Mutations in a Minibinder Against Heat Shock Protein HspQ

Target, heat shock protein HspQ (possibly one domain of it): MAPTARFYIGQIVYHRRLAYRGVVVDADPEYSGSDAWYDSVARSRPPRNEPWYRILVDGTEQETYVAERHLAPDPTGEPVRHPEVERSFRGYAEGRYQVDTH
Starting minibinder, the first parent: SGEEARRQAVFQEIIREIRSAPTQRAAVFIVSFVGELLDEDDIENLRKARPVLVAMLERSKEVLATTRSPGLARLVRNIIAHLEELLERIRQ

Co-folded model of the target and the binder:
Amino acid sequence: MAPTARFYIGQIVYHRRLAYRGVVVDADPEYSGSDAWYDSVARSRPPRNEPWYRILVDGTEQETYVAERHLAPDPTGEPVRHPEVERSFRGYAEGRYQVDTH
Amino acid sequence: SGEEARRQAVFQEIIREIRSAPTQRAAVFIVSFVGELLDEDDIENLRKARPVLVAMLERSKEVLATTRSPGLARLVRNIIAHLEELLERIRQ
């Protein structure tokens, strides 16, 4: 059964456990990280066969890679402050970022 | 067991990385471990990870003390609060 992504590129989200917010810039249908040594500690972590997202973290220059189950839609919809936002999106409107439609 | 030995070796690698990496990389490393990899619902798993949690807390406090980024400071404060809660849960 193919996983279905719940969040879209340009969506503003927050991390349920760590209470930081950001904007989705990429989504993988399954975990694609290269750090195999993390596998030994992730026995009850989110399955590798669920969507994972790259998140531009609001108010920082940082990007995180987050399992779908740890994200929720950001209730505020406020803009995200990150140096890569302008390069990644066309603009911001109605609580979301606009991607190129090419 | 082989699995436990591998887990402990991974923990030592994480501690080494946290202590030696540049500030921003260390912060992302800590966020990723605490947010995605650590099983917080298993008290025994948390106890096994105690040395890592302590190292992460120490490094996070160093990051908070030196960063000039308000956003990174806010993120790191959230991480510190979370780590302190986890350590309190396993204090027994």

All structures and binding outcomes here are computed predictions from a structure prediction model; none was measured in an assay.

Trial 1. The mutations Val34Glu, Arg74Glu and Leu75Ala were made together, and the variant is expected to be a far weaker binder than the parent, which was kept. In the parent, helix 2 residue Val34 lightly touched target Leu18, while on helix 4 Leu75 packed against target Tyr20 and Arg74 lay near target Arg81, a like charge. The variant gave no reliable pose, so its new contacts cannot be read. A charge introduced beside Leu18 may have contributed, but the three mutations were not separated.

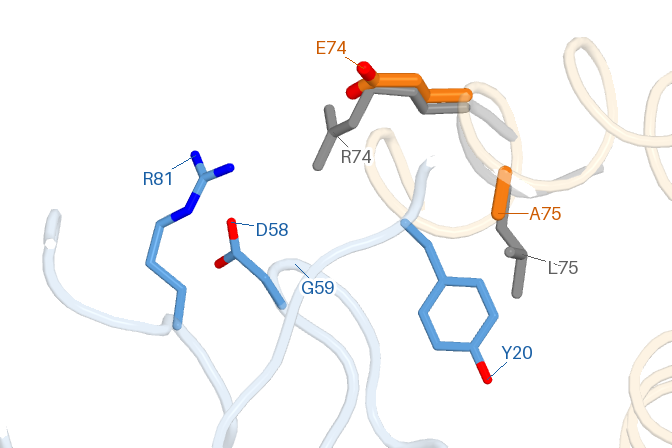
Close-up of Leu75Ala and Arg74Glu, with the variant laid onto the parent's pose; old side chains are gray, new ones orange, and target residues Tyr20, Asp58, Gly59 and Arg81 blue. The close-ups each come from a single predicted structure, whose polar contacts are dashed; only those that persist from model to model count as bonds in the text.

Trial 2. Glu3Leu and Ile14Glu on helix 1 were combined with Asn78Ser on helix 4; the predicted effect was neutral, and the parent stayed. Glu3 had formed a salt bridge with target Arg43, which Leu3 could not replace. Ile14 had packed on target Trp37, and Glu14 only grazed it. Binder Phe29 also lost its packing on Trp37. Ser78, however, gained a side-chain hydrogen bond to the backbone of target Ala19, which may have offset some of these losses.

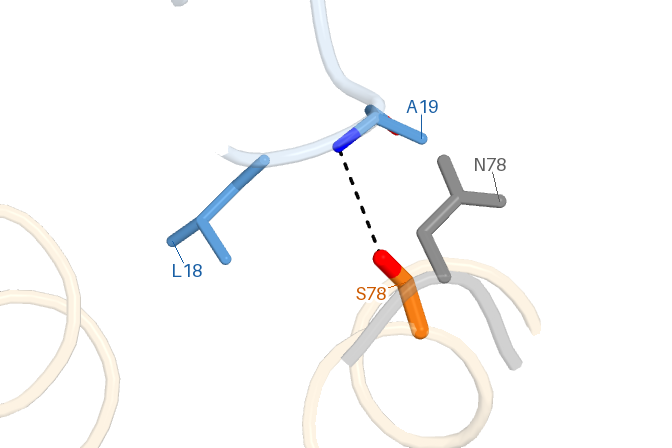
Close-up of Asn78Ser with target residues Leu18 and Ala19.

Trial 3. With Glu3Lys, Arg6Glu and His82Phe, the variant ranked level with the parent, which was retained. Lys3 lost the salt bridge to target Arg43, as expected between two positive charges, and Glu6 lost a slight contact with target Ser40. On helix 4, residue 82 switched from packing on target Leu18 as His to packing on target Arg17 as Phe. The backbone of binder Leu38 gained a hydrogen bond to Arg17, while Val28, Phe29 and Glu36 each lost some packing.

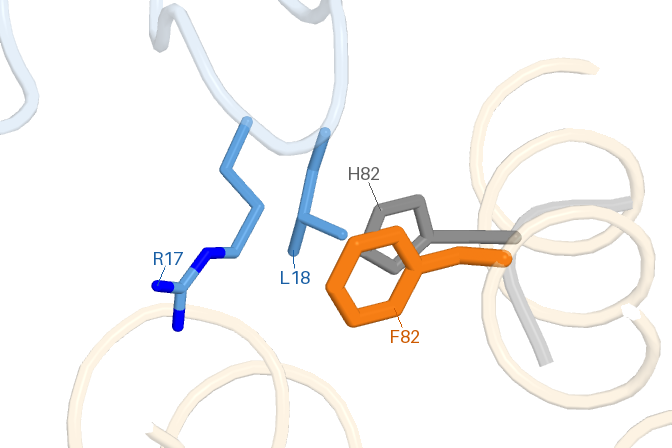
Close-up of His82Phe with target residues Arg17 and Leu18.

Trial 4. Three neighbors near the end of helix 2 changed through Val34Thr, Glu36Asp and Leu37Gly, and the result is expected to be a weaker binder; the parent was unchanged. Glu36 had hydrogen-bonded to target His15 and His70 and to the backbone of target Ala67. The shorter Asp36 kept the last two but lost His15. Leu37 had packed on target Tyr38 and Val41, whereas Gly37 barely reached target Arg45. Glycine has no side chain to fill a nonpolar contact, a likely part of the loss. Thr34 still only brushed Leu18.

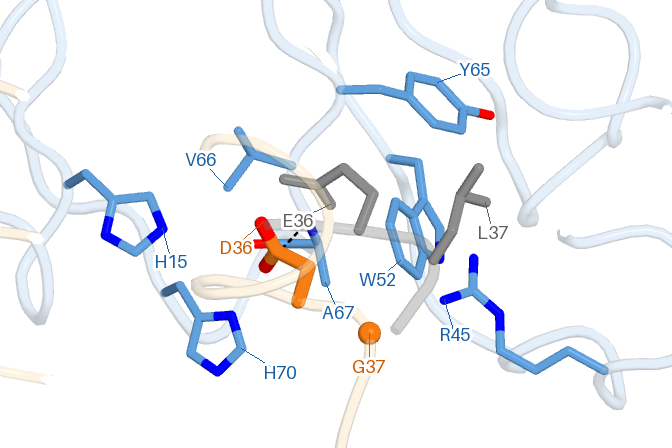
Close-up of Glu36Asp and Leu37Gly with target residues His15, Arg45, Trp52, Tyr65, Val66, Ala67 and His70.

Trial 5. Leu37Asn, Asn78Trp and His82Glu were introduced together. This variant underperformed the parent in silico, and the parent was kept. Helix 4 gained contacts: Trp78 packed on target Leu18 and Ala19, and Glu82 formed a salt bridge with target Arg17. On helix 2, Asn37 exchanged the packing on target Tyr38 and Val41 for packing on target Trp37 and a hydrogen bond to target Ser40. Polar Asn is probably a poor substitute for Leu here, although the mutations were not tested singly.

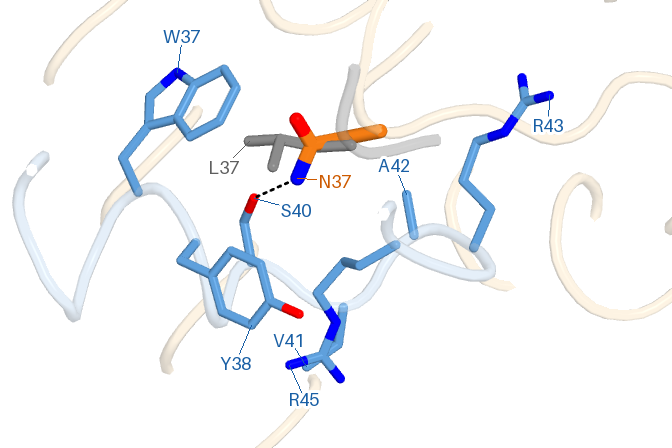
Close-up of Leu37Asn with target residues Trp37, Tyr38, Ser40, Val41, Ala42, Arg43 and Arg45.

Trial 6. The set Glu3Arg, Glu36His and Leu38Glu is expected to hurt binding, and the parent remained in place. His36 still packed on target Trp52, Val66 and His70 and bonded to the Ala67 backbone, but the hydrogen bonds to target His15 and His70 were gone. Glu38, in the loop after helix 2, moved its backbone hydrogen bond from target Arg45 to Arg17. Arg3 lost the salt bridge to target Arg43. The pose shifted, and binder Phe11 and Ile14 lost their packing, so no single cause stands out.

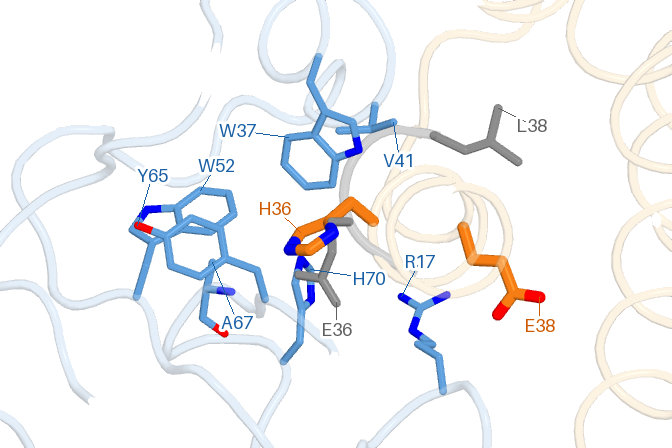
Close-up of Glu36His and Leu38Glu with target residues Arg17, Trp37, Val41, Trp52, Tyr65, Ala67 and His70.

Trial 7. Gly71Asp, a single mutation on helix 4, left predicted binding about the same, so the parent stayed. Gly71 had only brushed target Gly59. Asp71 packed on that residue and formed a salt bridge with target Arg81, a sensible pairing of opposite charges. The contacts do not explain why this apparent gain brought no improvement.

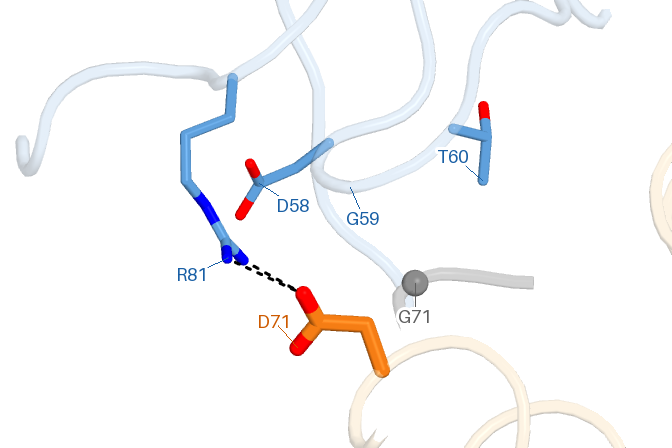
Close-up of Gly71Asp with target residues Asp58, Gly59, Thr60 and Arg81.

Trial 8. Leu72His, also on helix 4, ranked about equal to the parent, which was not replaced. Leu72 had touched target Gly59 and Thr60 only lightly; His72 packed on Thr60 and Gln62 and hydrogen-bonded to Gln62. Elsewhere, binder Phe33 gained packing on target Trp37, but Phe11 lost target Val41 and Val31 lost target Tyr20. These losses may have balanced the new polar contact.

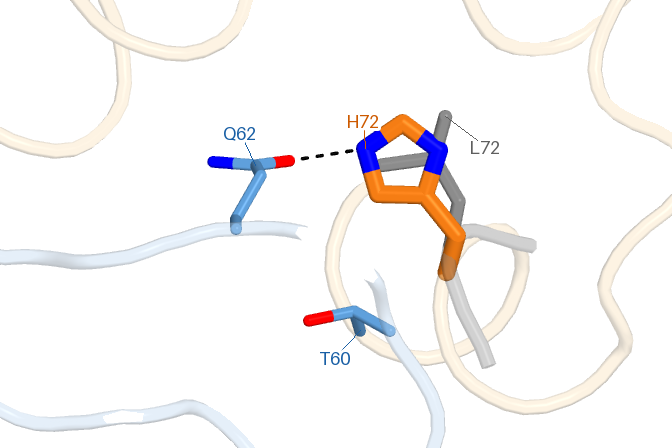
Close-up of Leu72His with target residues Thr60 and Gln62.

Trial 9. When Gly71Ser was paired with Leu75Ala, the predicted change was negligible, and the parent was kept. Ser71 made a side-chain hydrogen bond to the backbone of target Gly59 and packed on target Thr60. Ala75, with a much smaller side chain, lost Leu75's packing on target Tyr20. The pose also shifted, giving binder Arg7 new contacts with target Ser40 and Arg43, so gains and losses may have compensated.

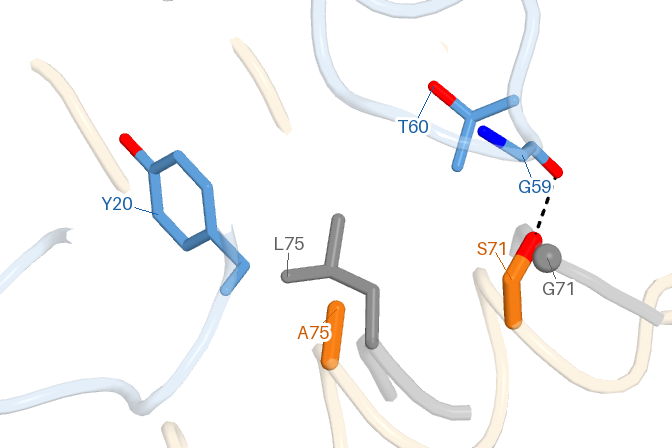
Close-up of Gly71Ser and Leu75Ala with target residues Tyr20, Gly59 and Thr60.

Trial 10. Val34Arg, Glu36Leu and Leu72His formed the next combination, which ranked far worse than the parent and was not carried forward. No dependable pose emerged. In the parent, Glu36 held hydrogen bonds to target His15, His70 and the Ala67 backbone, which a Leu side chain cannot make. That loss, or the charge placed at position 34, may have mattered; Leu72His had been neutral alone.

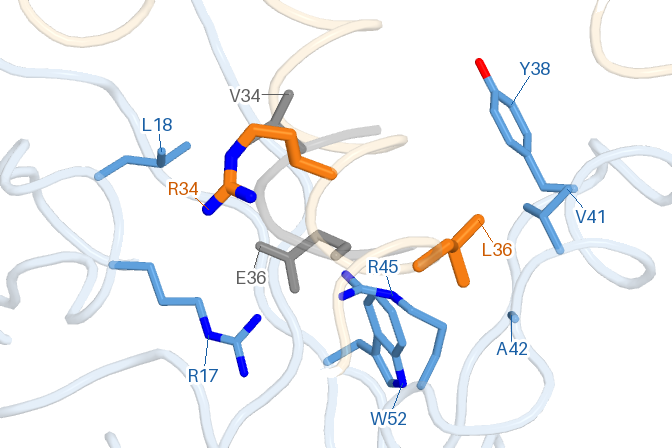
Close-up of Glu36Leu and Val34Arg, with the variant laid onto the parent's pose, and target residues Arg17, Leu18, Tyr38, Val41, Ala42, Arg45 and Trp52.

Trial 11. Val28Ser and Ser32Ala, both on helix 2, are together expected to help, and this variant became the new parent. Val28 had packed on target Gln62; Ser28 instead hydrogen-bonded to the Gln62 side chain and the backbone of target Glu63. Ser32 had no steady contact, while Ala32 lightly touched target Thr64 and Tyr65. Polar Ser suits polar Gln62, but the benefit cannot be assigned to either mutation.

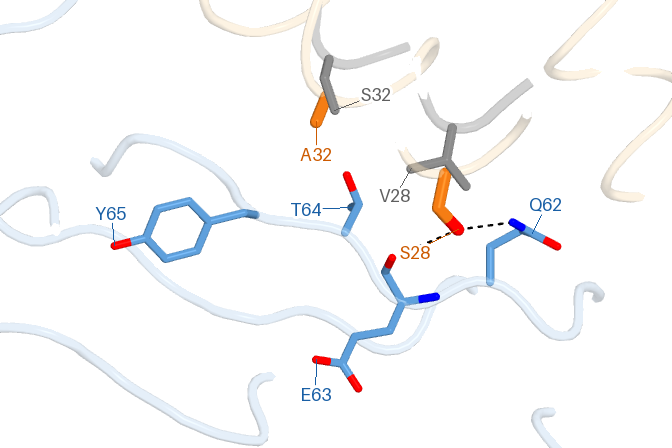
Close-up of Val28Ser and Ser32Ala with target residues Gln62, Glu63, Thr64 and Tyr65.

Trial 12. Gly35Leu was the only mutation, and its predicted effect was strongly positive; the variant became the parent. Gly35, on helix 2, had offered backbone hydrogen bonds to target Arg17 and His70. Leu35 gave these up and packed on target Leu18. Binder Val10 and Glu17 also gained packing on target Trp37, and Arg7 on target Ser40. The nonpolar contact between the two leucines probably outweighed the lost hydrogen bonds.

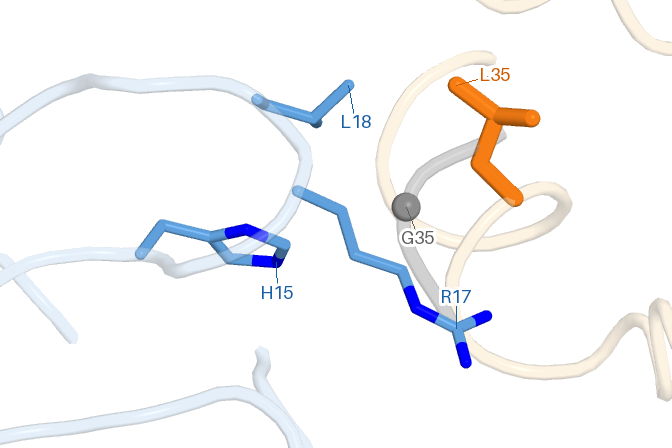
Close-up of Gly35Leu with target residues His15, Arg17 and Leu18.

Trial 13. Glu36Ala, Asp42Asn and Asn78Lys gave a variant predicted to bind less well than the parent, which was kept. Ala36 lost every hydrogen bond made by Glu36 and packed on target Trp37, Val41 and Ala42 instead. Lys78 packed on target Ala19 but lost the hydrogen bond to the backbone of target Leu18. Asn42 made only slight contact. The pose shifted, and binder Val10 and Ile14 lost target Trp37. Loss of the polar Glu side chain is a plausible contributor.

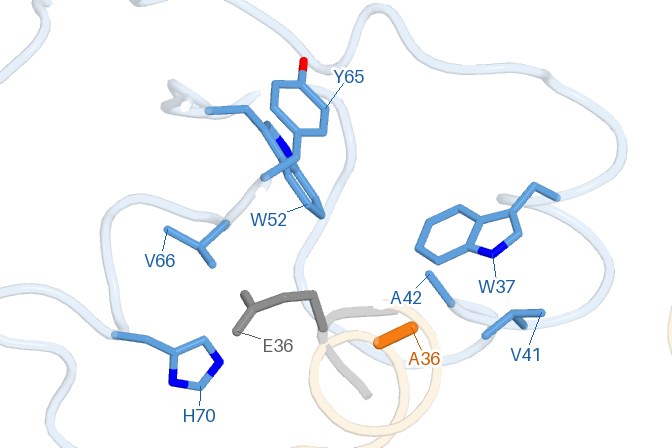
Close-up of Glu36Ala with target residues Trp37, Val41, Ala42, Trp52, Tyr65, Val66 and His70.

Trial 14. Glu36Phe and Leu37Trp placed two large aromatic side chains side by side, and the variant is expected to be a far weaker binder; the parent stayed. Parent Leu37 packed on target Tyr31, Trp37, Tyr38, Val41, Ala42 and Trp52, beside the hydrogen-bonding Glu36. The variant had no trustworthy pose. Phe36 cannot replace the Glu hydrogen bonds, and Trp37 may be too bulky, but the two effects were not isolated.

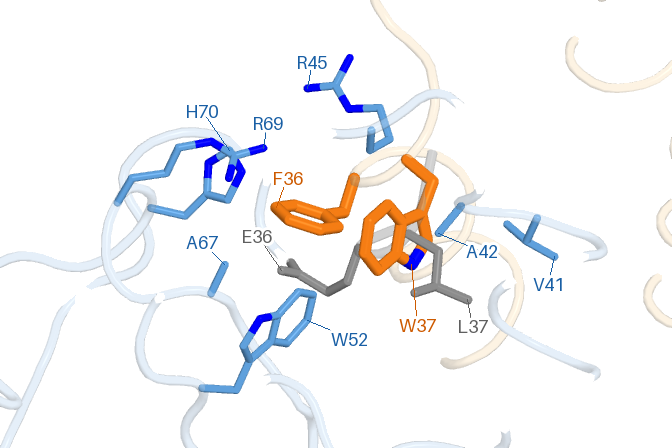
Close-up of Leu37Trp and Glu36Phe with target residues Val41, Ala42, Arg45, Trp52, Ala67, Arg69 and His70.

Trial 15. Under Glu3Thr, Phe33Trp and Leu72His, predicted binding was essentially unchanged, and the parent was retained. On helix 2, Phe33 had packed on target Tyr31, Trp37 and Tyr65. Trp33 kept the first two and exchanged Tyr65 for target Gly33 and Ser34, so one aromatic side chain seems able to stand in for another. Thr3 lost a slight contact with target Arg43, and His72 still touched the target only lightly.

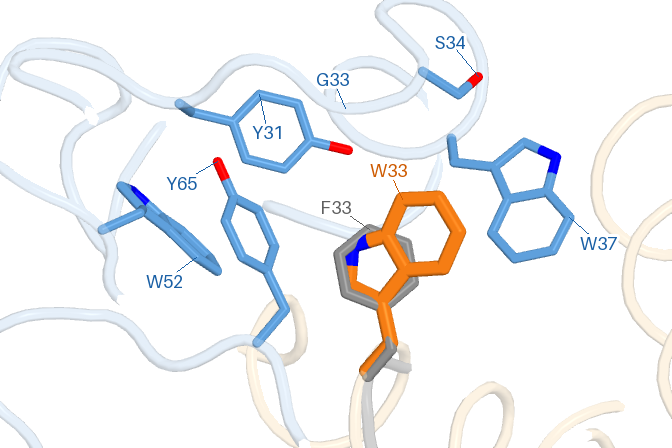
Close-up of Phe33Trp with target residues Tyr31, Gly33, Ser34, Trp37, Trp52 and Tyr65.

Trial 16. Ile30Val, Glu36Arg and Asp41Thr were combined, and the variant ranked far worse than the parent, which remained. Glu36 had hydrogen-bonded to target His15 and His70, Asp41 had formed a salt bridge with target Arg45, and Ile30 had packed on target Trp37. No credible pose was returned. Reversing the charge at position 36 is a reasonable suspect, though not an isolated one.

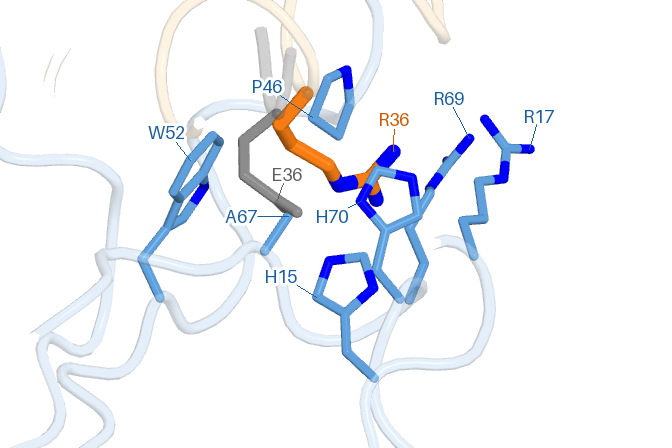
Close-up of Glu36Arg, with the variant laid onto the parent's pose, and target residues His15, Arg17, Pro46, Trp52, Ala67, Arg69 and His70.

Trial 17. Phe29Tyr, a single mutation on helix 2, had almost no predicted effect, and the parent was kept. Phe29 packed on target Glu63, Thr64 and Tyr65; Tyr29 held the first two and lost Tyr65. The added hydroxyl group made no hydrogen bond to the target, which fits the flat result.

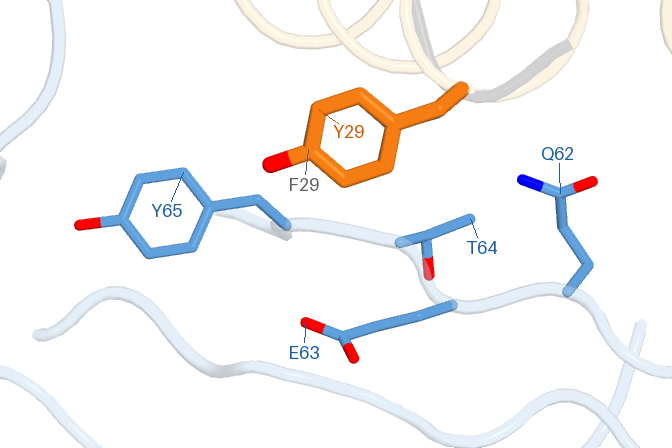
Close-up of Phe29Tyr with target residues Gln62, Glu63, Thr64 and Tyr65.

Trial 18. Ser28Val, Leu35Ile and Glu85Arg were made together, and the variant outperformed the parent in silico, becoming the new parent. Val28 restored packing on target Gln62, where Ser28 had made only slight contact. Ile35 kept the packing on target Leu18 and added a backbone hydrogen bond to target Arg17. Arg85, on helix 4, had no steady target contact, as was true of Glu85. Binder Asp39 gained a salt bridge with target Arg45 as Asp41 lost its own. The gain cannot be assigned to one mutation.

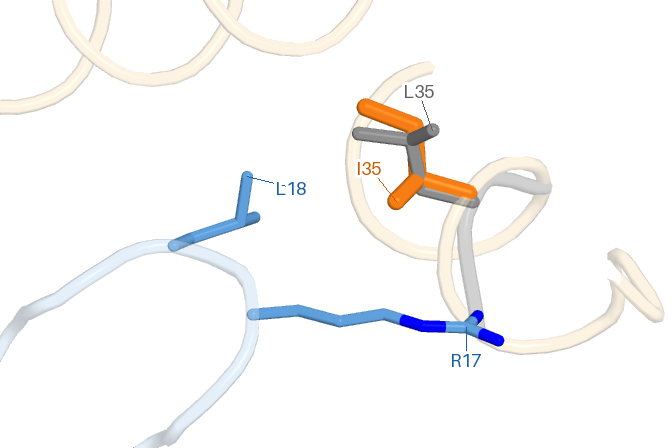
Close-up of Leu35Ile with target residues Arg17 and Leu18.

The variant from trial 18 was the best overall and is predicted to bind far more strongly than the starting design. It differs from that design by Ser32Ala, Gly35Ile and Glu85Arg; position 28 returned to Val.

Final design: SGEEARRQAVFQEIIREIRSAPTQRAAVFIVAFVIELLDEDDIENLRKARPVLVAMLERSKEVLATTRSPGLARLVRNIIAHLERLLERIRQ

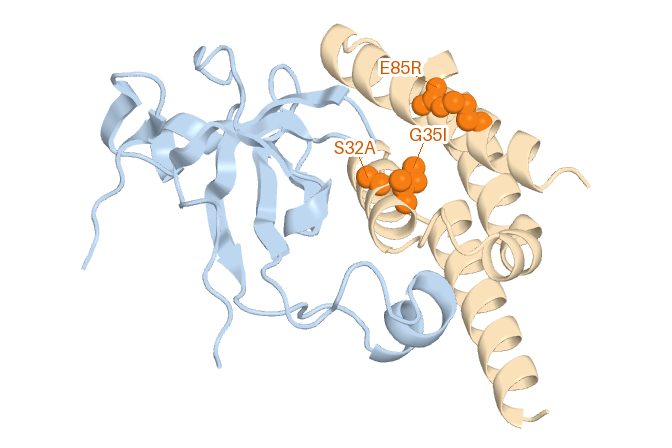
The whole final complex, with the target pale blue, the binder pale orange, and side chains that differ from the start shown as orange spheres.

What this target wants from a binder. The predictions favor an interface centered on helix 2. Position 35 has the clearest support: Leu alone brought a large predicted gain over Gly, and Ile also worked within a combination, each packing on target Leu18. Position 36 favors Glu, which hydrogen-bonds to target His15, His70 and the Ala67 backbone. Asp, His, Ala, Leu, Phe and Arg all appeared in weaker variants, though always with other mutations. Position 37 favors Leu among the target's Tyr31, Trp37, Tyr38, Val41, Ala42 and Trp52; Gly, Asn and Trp fared worse, again in combinations. Position 34 is best kept as Val, since both variants carrying a charge there ranked far worse, with the cause unproven.

Aromatic side chains suit positions 29 and 33, where Tyr and Trp were tolerated, and position 28 accepted either Ser or Val near target Gln62. Contacts at the edges appear more forgiving. Losing the Glu3 salt bridge was tolerated in several variants, and new polar contacts at positions 71 and 72 brought no predicted gain. The predictions therefore favor preserving Glu36 and Leu37, filling position 35 with a branched nonpolar side chain, and avoiding charge at position 34, before adding polar contacts at the rim.